Engineer: The target is the periplasmic component of a bacterial mercuric transport protein: MEKVYKVPRMHCNGCAATVERAARSVPGVRSVQVDLARKEVRVVFEEGAADEEQLKRALEQAGYPVAA

The starting nanobody, numbered sequentially along its chain, is: QVQLVESGGGSVQAGGSLRLSCAASGRISDSDPMAWFRQAPGKERENVAVILGDDGRTYYAESVKGRFTISRDNAKNTVYLQMNSLKPEDTAVYYCAANVPLGRTGGTSHYKLYWGQGTQVTVSS

How does it sit?

Analyst: The structures and the changes in binding described here are all predictions, not measurements. CDR3 runs along a target strand, with Ser109 and Tyr111 making backbone hydrogen bonds to target Val32 and Arg30. Both also hydrogen-bond to target Glu20, which forms a salt bridge with binder Arg104. Binder Asp32 pairs with target Arg24, and Asn99 reaches the backbone where that helix turns into a loop. The loop's Pro27 rests against binder Ala35, Phe37 and Val50.

Engineer: In CDR3, Thr108 packs against target Gln33. What does Thr108Leu do?

Analyst: It is predicted to weaken binding. No reliable pose emerges, so I can only infer that the longer leucine fits poorly beside the strand.

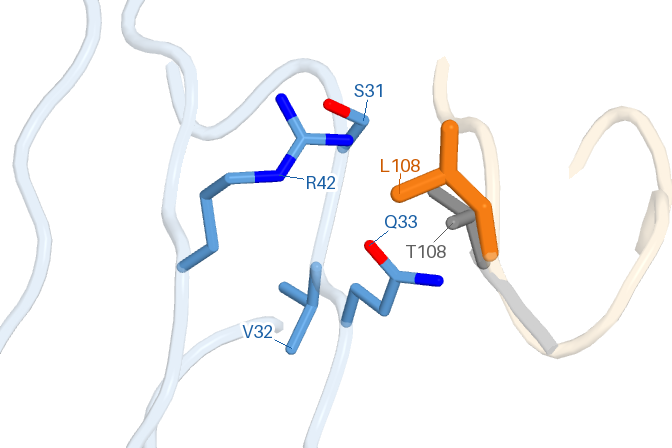
Thr108Leu near target Ser31, Val32, Gln33 and Arg42, with the old side chain gray, the new one orange and the target blue. Throughout, dashed lines are the polar contacts of just the one model drawn; the discussion ignores those that don't recur across predictions.

Engineer: What about Asn99Arg, Gly107Pro and His110Tyr together? Asn99 bonds to the backbone of target Arg24 and Val29, Gly107 grazes Val32 to Val34, and His110 lies on Ser31.

Analyst: Predicted affinity is about unchanged. Arg99 adds a bond to the target Val26 backbone, Pro107 meets Gln33, and Tyr110 stays on Ser31. Binder Trp115 gains a contact, while Pro33 and Tyr59 lose theirs, so gains and losses may cancel.

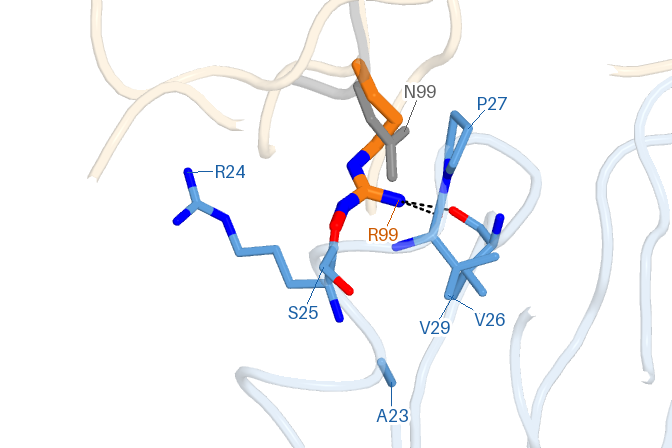
Asn99Arg beside target Ala23 to Pro27 and Val29.

Engineer: Next come Asp54Glu, Tyr111Arg and Leu113Ile. Asp54 brushes target Arg21, and Leu113 brushes Gly28, Glu46 and Ala49. Tyr111, besides its hydrogen bonds, packs against Arg24, Arg30 and Val32.

Analyst: The calculation strongly disfavors this variant and gives no trustworthy pose. Replacing a well-connected ring with a positive charge between target arginines is a plausible cause, though the mutations cannot be separated.

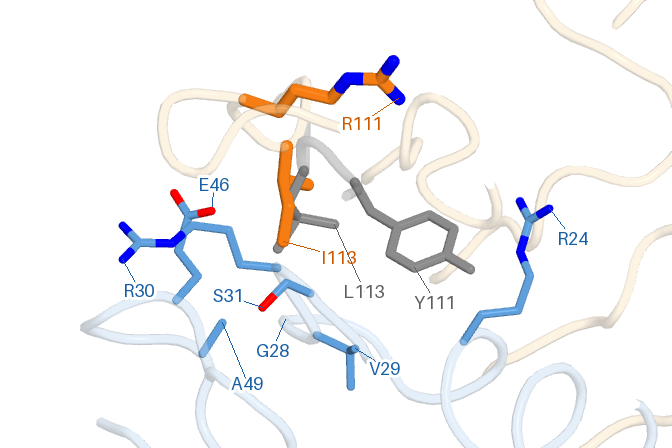
Tyr111Arg and Leu113Ile laid onto the earlier pose, with target Arg24, Gly28 to Ser31, Glu46 and Ala49.

Engineer: Tyr59 in CDR2 leans on target Gln61. How does Tyr59Ser fare?

Analyst: It is roughly level with the running best by the score. The serine only skims target Gln54, which suggests the ring contributes little here.

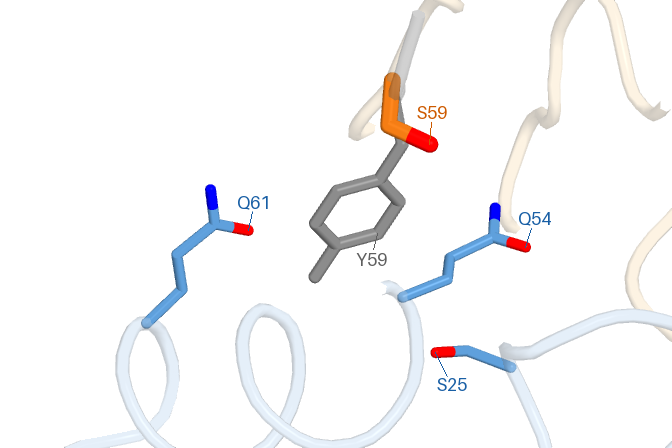
Tyr59Ser with target Ser25, Gln54 and Gln61.

Engineer: And Asn99Tyr, replacing the amide that bonds to the backbone of target Arg24 and Val29?

Analyst: Predicted affinity decreases sharply, and the pose becomes uncertain. A rigid ring probably cannot reach those backbone groups as asparagine or the flexible arginine can.

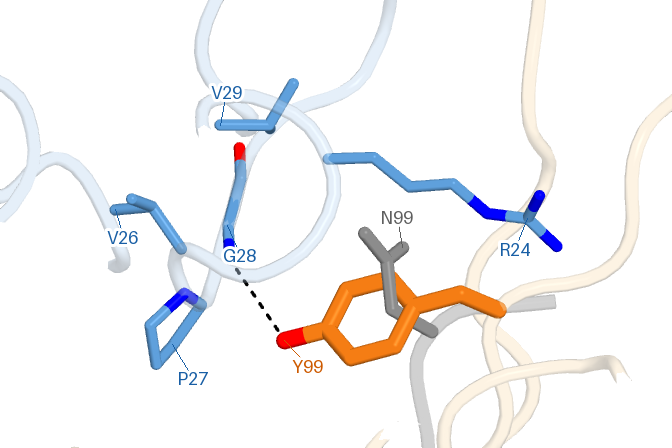
Asn99Tyr beside target Arg24 and Val26 to Val29.

Engineer: Take Val50Gly, Asp54Gly and Arg104Asp. Val50 touches target Pro27, Asp54 lies at the edge of Arg21, and Arg104 pairs with Glu20.

Analyst: This is expected to be a weaker binder, with no dependable pose. Glycine at 50 removes a nonpolar contact, and aspartate at 104 would put like charges together. Either could contribute.

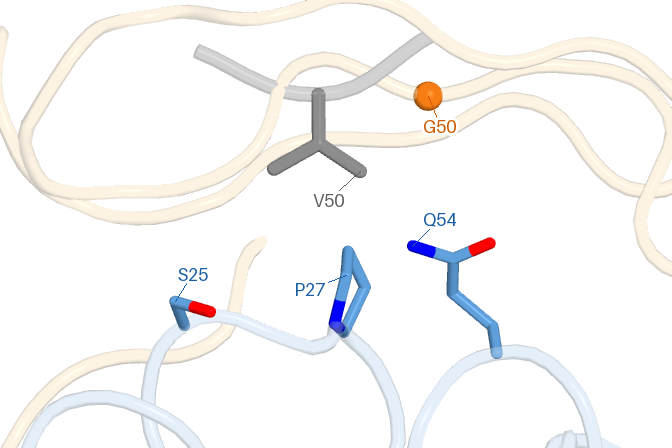
Val50Gly near target Ser25, Pro27 and Gln54.

Engineer: What if that valine against target Pro27 changes alone, as Val50Met?

Analyst: The calculation shows no real preference. Methionine reaches target Val26 and Gln54 as well as Pro27, and a few contacts form elsewhere. However, binder Phe37 leaves Pro27, Asn47 loses its bond to Gln54, and Asn99 loses one to the Arg24 backbone. The longer chain seems to trade contacts with its neighbors.

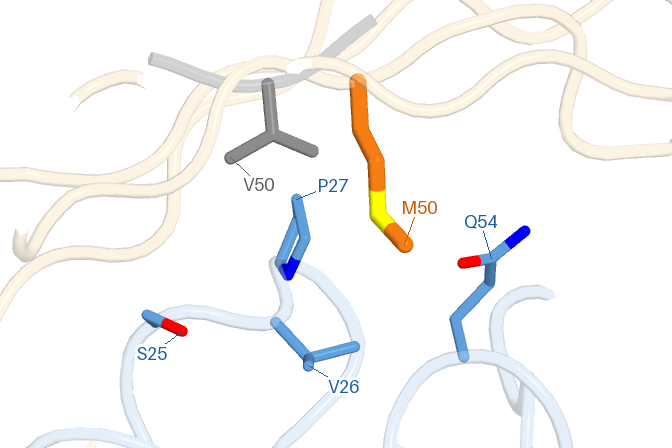
Val50Met with target Ser25, Val26, Pro27 and Gln54.

Engineer: Now Tyr59Trp, Asn99Asp and Thr108Leu, at the residues touching target Gln61, the Arg24 and Val29 backbone, and Gln33, respectively.

Analyst: The variant is far inferior by the score, and its placement is unresolved. Leu108 is already disfavored alone. Aspartate at 99 may add to the cost, since its side chain cannot donate hydrogen bonds to backbone carbonyls.

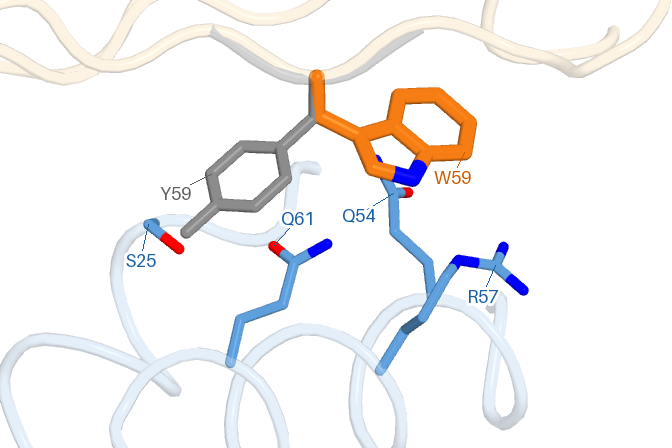
Tyr59Trp laid onto the earlier pose, near target Ser25, Gln54, Arg57 and Gln61.

Engineer: How about Ala35Asp, Thr108Gly and Ser109Thr? Ala35 sits on target Pro27, Thr108 on Gln33, and Ser109 bonds to Glu20 and Val32.

Analyst: They are predicted to weaken binding greatly, and no clear pose results. Burying a charge against proline would be costly, and the CDR3 mutations might disturb the strand pairing, but none is isolated.

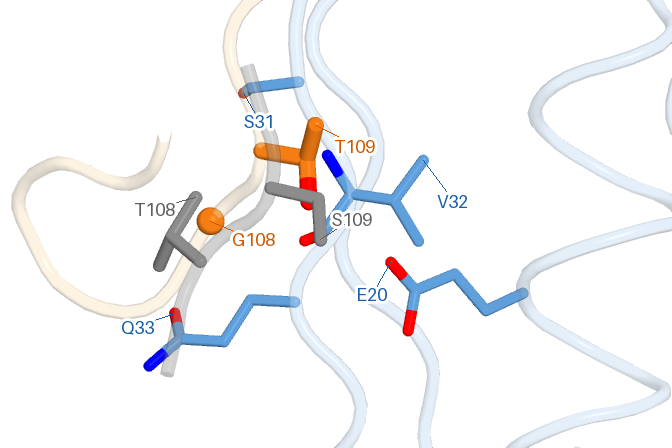
Ser109Thr and Thr108Gly laid onto the earlier pose, with target Glu20 and Ser31 to Gln33.

Engineer: Leu113 makes only glancing contact with target Gly28, Glu46 and Ala49. What happens with Leu113Tyr?

Analyst: Predicted affinity decreases. Without a reliable pose the cause is unclear, though light contact need not mean there is room for a ring.

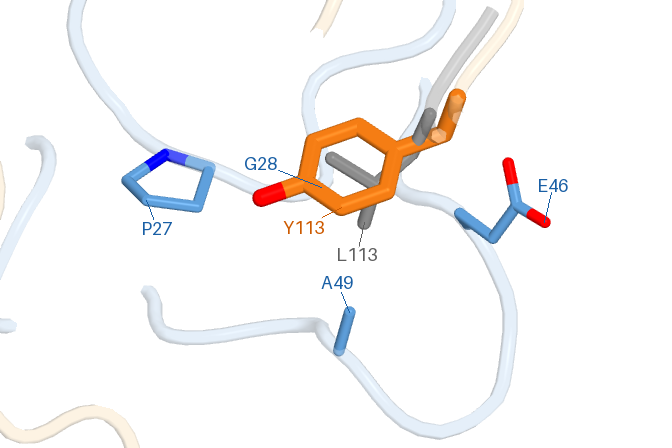
Leu113Tyr laid onto the earlier pose, near target Pro27, Gly28, Glu46 and Ala49.

Engineer: And Leu113Phe, at the same lightly touching leucine?

Analyst: It too is disfavored by the calculation, again without a settled pose. Phenylalanine lacks the hydroxyl, so the ring's bulk or shape is the likelier problem.

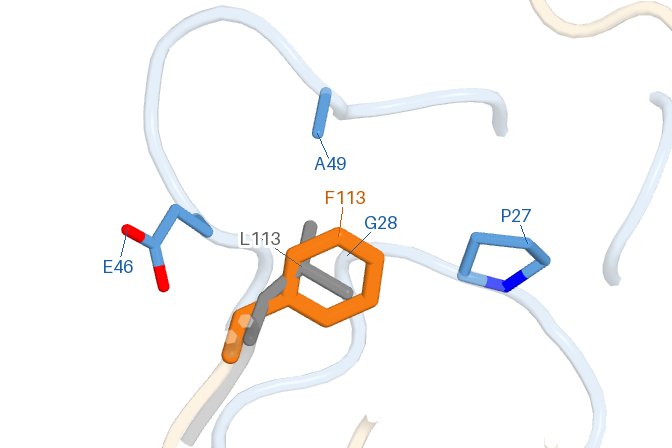
Leu113Phe laid onto the earlier pose, near target Pro27, Gly28, Glu46 and Ala49.

Engineer: What does Asn99Gln do at the residue bonded to the backbone of target Arg24 and Val29?

Analyst: Predicted affinity increases greatly, and this becomes the running best. Glutamine bonds to the backbone of target Arg24, Val26, Gly28 and Val29 and packs against Pro27. Binder Trp115 gains contact with target Ala49, while Tyr111 loses Val32. The extra methylene probably sets the amide deeper in the loop, where it can both donate and accept hydrogen bonds.

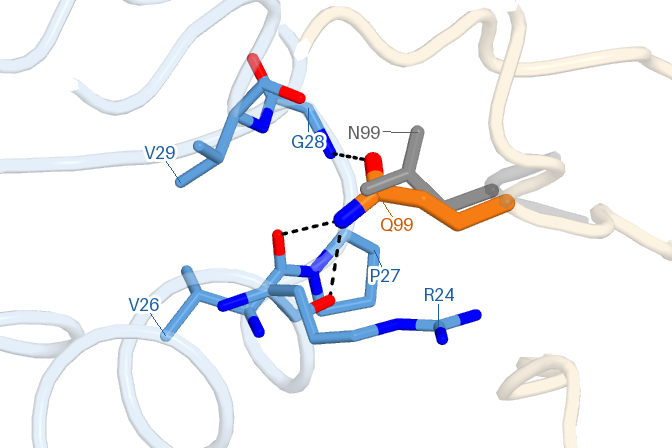
Asn99Gln beside target Arg24 and Val26 to Val29.

Engineer: Keeping Gln99, consider Leu52Val, Arg57Ser and Thr108Val. Leu52 touches target Ser25, binder Arg57 has no lasting contact, and Thr108 touches target Gln33.

Analyst: This is expected to be a stronger binder, and all three mutations join the running best. The valines keep the old contacts, and Ser57 stays clear of the target. Binder Tyr59 now packs on target Gln54, and Tyr111 regains Val32. Valine, unlike leucine, preserves threonine's strand-friendly branched shape at 108, but no single mutation can take the credit.

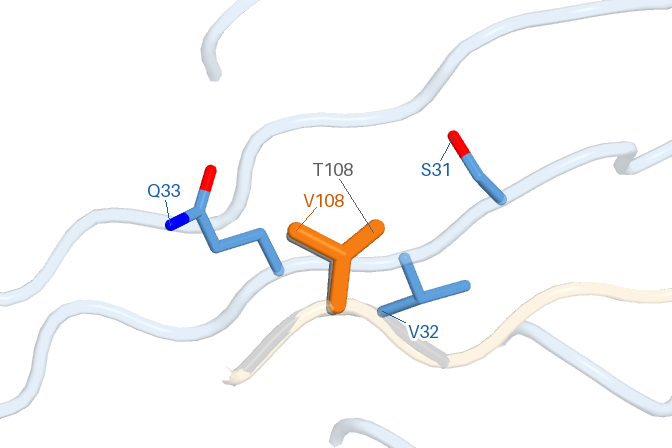
Thr108Val with target Ser31, Val32 and Gln33.

Engineer: In this design, Ala35, Val50 and Leu113 all press on target Pro27. What about Ala35Glu, Val50Ile and Leu113Phe?

Analyst: The calculation disfavors them heavily and finds no convincing pose. All three enlarge side chains around one proline, and one adds a charge, so crowding or charge burial could be responsible.

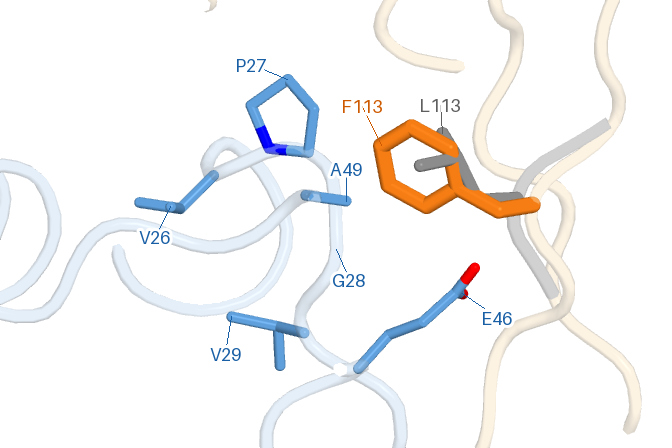
Leu113Phe laid onto the earlier pose, with target Val26 to Val29, Glu46 and Ala49.

Engineer: Then there are Ser109Leu, Tyr111Asn and Leu113Ile. Ser109 and Tyr111 bond to target Glu20 and the strand, Tyr111 also packs on Arg24 and Val32, and Leu113 meets Pro27.

Analyst: The result is much inferior by the score. The strand pairing survives, but neither replacement at 109 or 111 hydrogen-bonds to Glu20. Leu109 packs against Glu20 and Arg24, Asn111 bonds to the Arg24 and Val29 backbone, and Ile113 shifts from Pro27 to Gly28 and Glu46. Backbone pairing apparently cannot make up for the lost hydroxyls and packing.

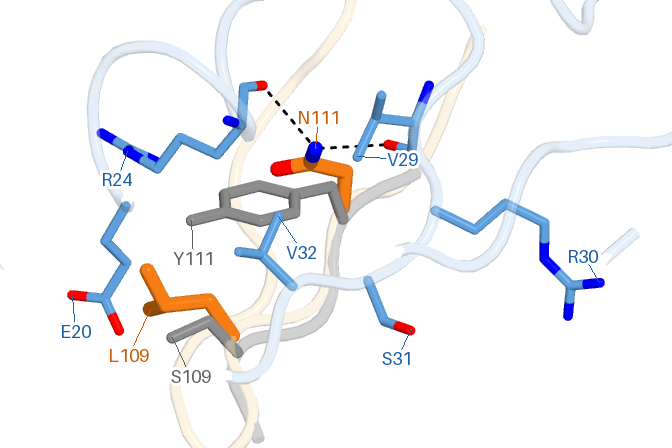
Tyr111Asn and Ser109Leu with target Glu20, Arg24 and Val29 to Val32.

Engineer: What about Leu113Phe alone, now that the leucine rests on target Pro27?

Analyst: It is predicted to weaken binding substantially, leaving no credible pose. The penalty exceeds the one in the starting design, perhaps because the ring now disrupts a closer fit.

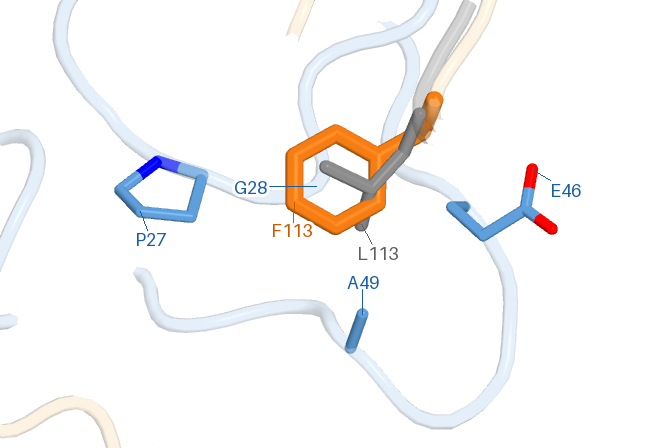
Leu113Phe near target Pro27, Gly28, Glu46 and Ala49.

Engineer: Which design comes out best overall?

Analyst: The one carrying Leu52Val, Arg57Ser, Asn99Gln and Thr108Val. Its interface is confidently modelled, and it is expected to be a much stronger binder than the start: QVQLVESGGGSVQAGGSLRLSCAASGRISDSDPMAWFRQAPGKERENVAVIVGDDGSTYYAESVKGRFTISRDNAKNTVYLQMNSLKPEDTAVYYCAAQVPLGRTGGVSHYKLYWGQGTQVTVSS

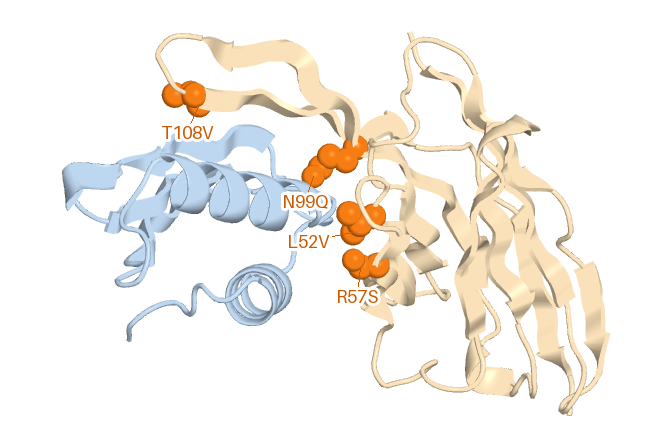
The final complex, with the target pale blue, the binder pale orange and the side chains that differ from the start as orange spheres.

Engineer: So what does this target want from a binder?

Analyst: The predictions favor glutamine at binder position 99, a neutral, flexible amide that reaches the target backbone from Arg24 to Val29. They favor an uncharged, snug surround for target Pro27, made of binder Ala35, Phe37, Val50 and Leu113. They also favor keeping CDR3 paired with the target strand, with the Ser109 and Tyr111 hydroxyls and the Arg104 charge facing target Glu20, although those residues change only in combinations. Compact valines suit 52 and 108, while 59 tolerates serine.

The calculation disfavors aromatic rings at 113, tyrosine at 99 and leucine at 108. Acidic residues at 35, 99 or 104 also look best avoided, though that evidence comes only from variants with several mutations.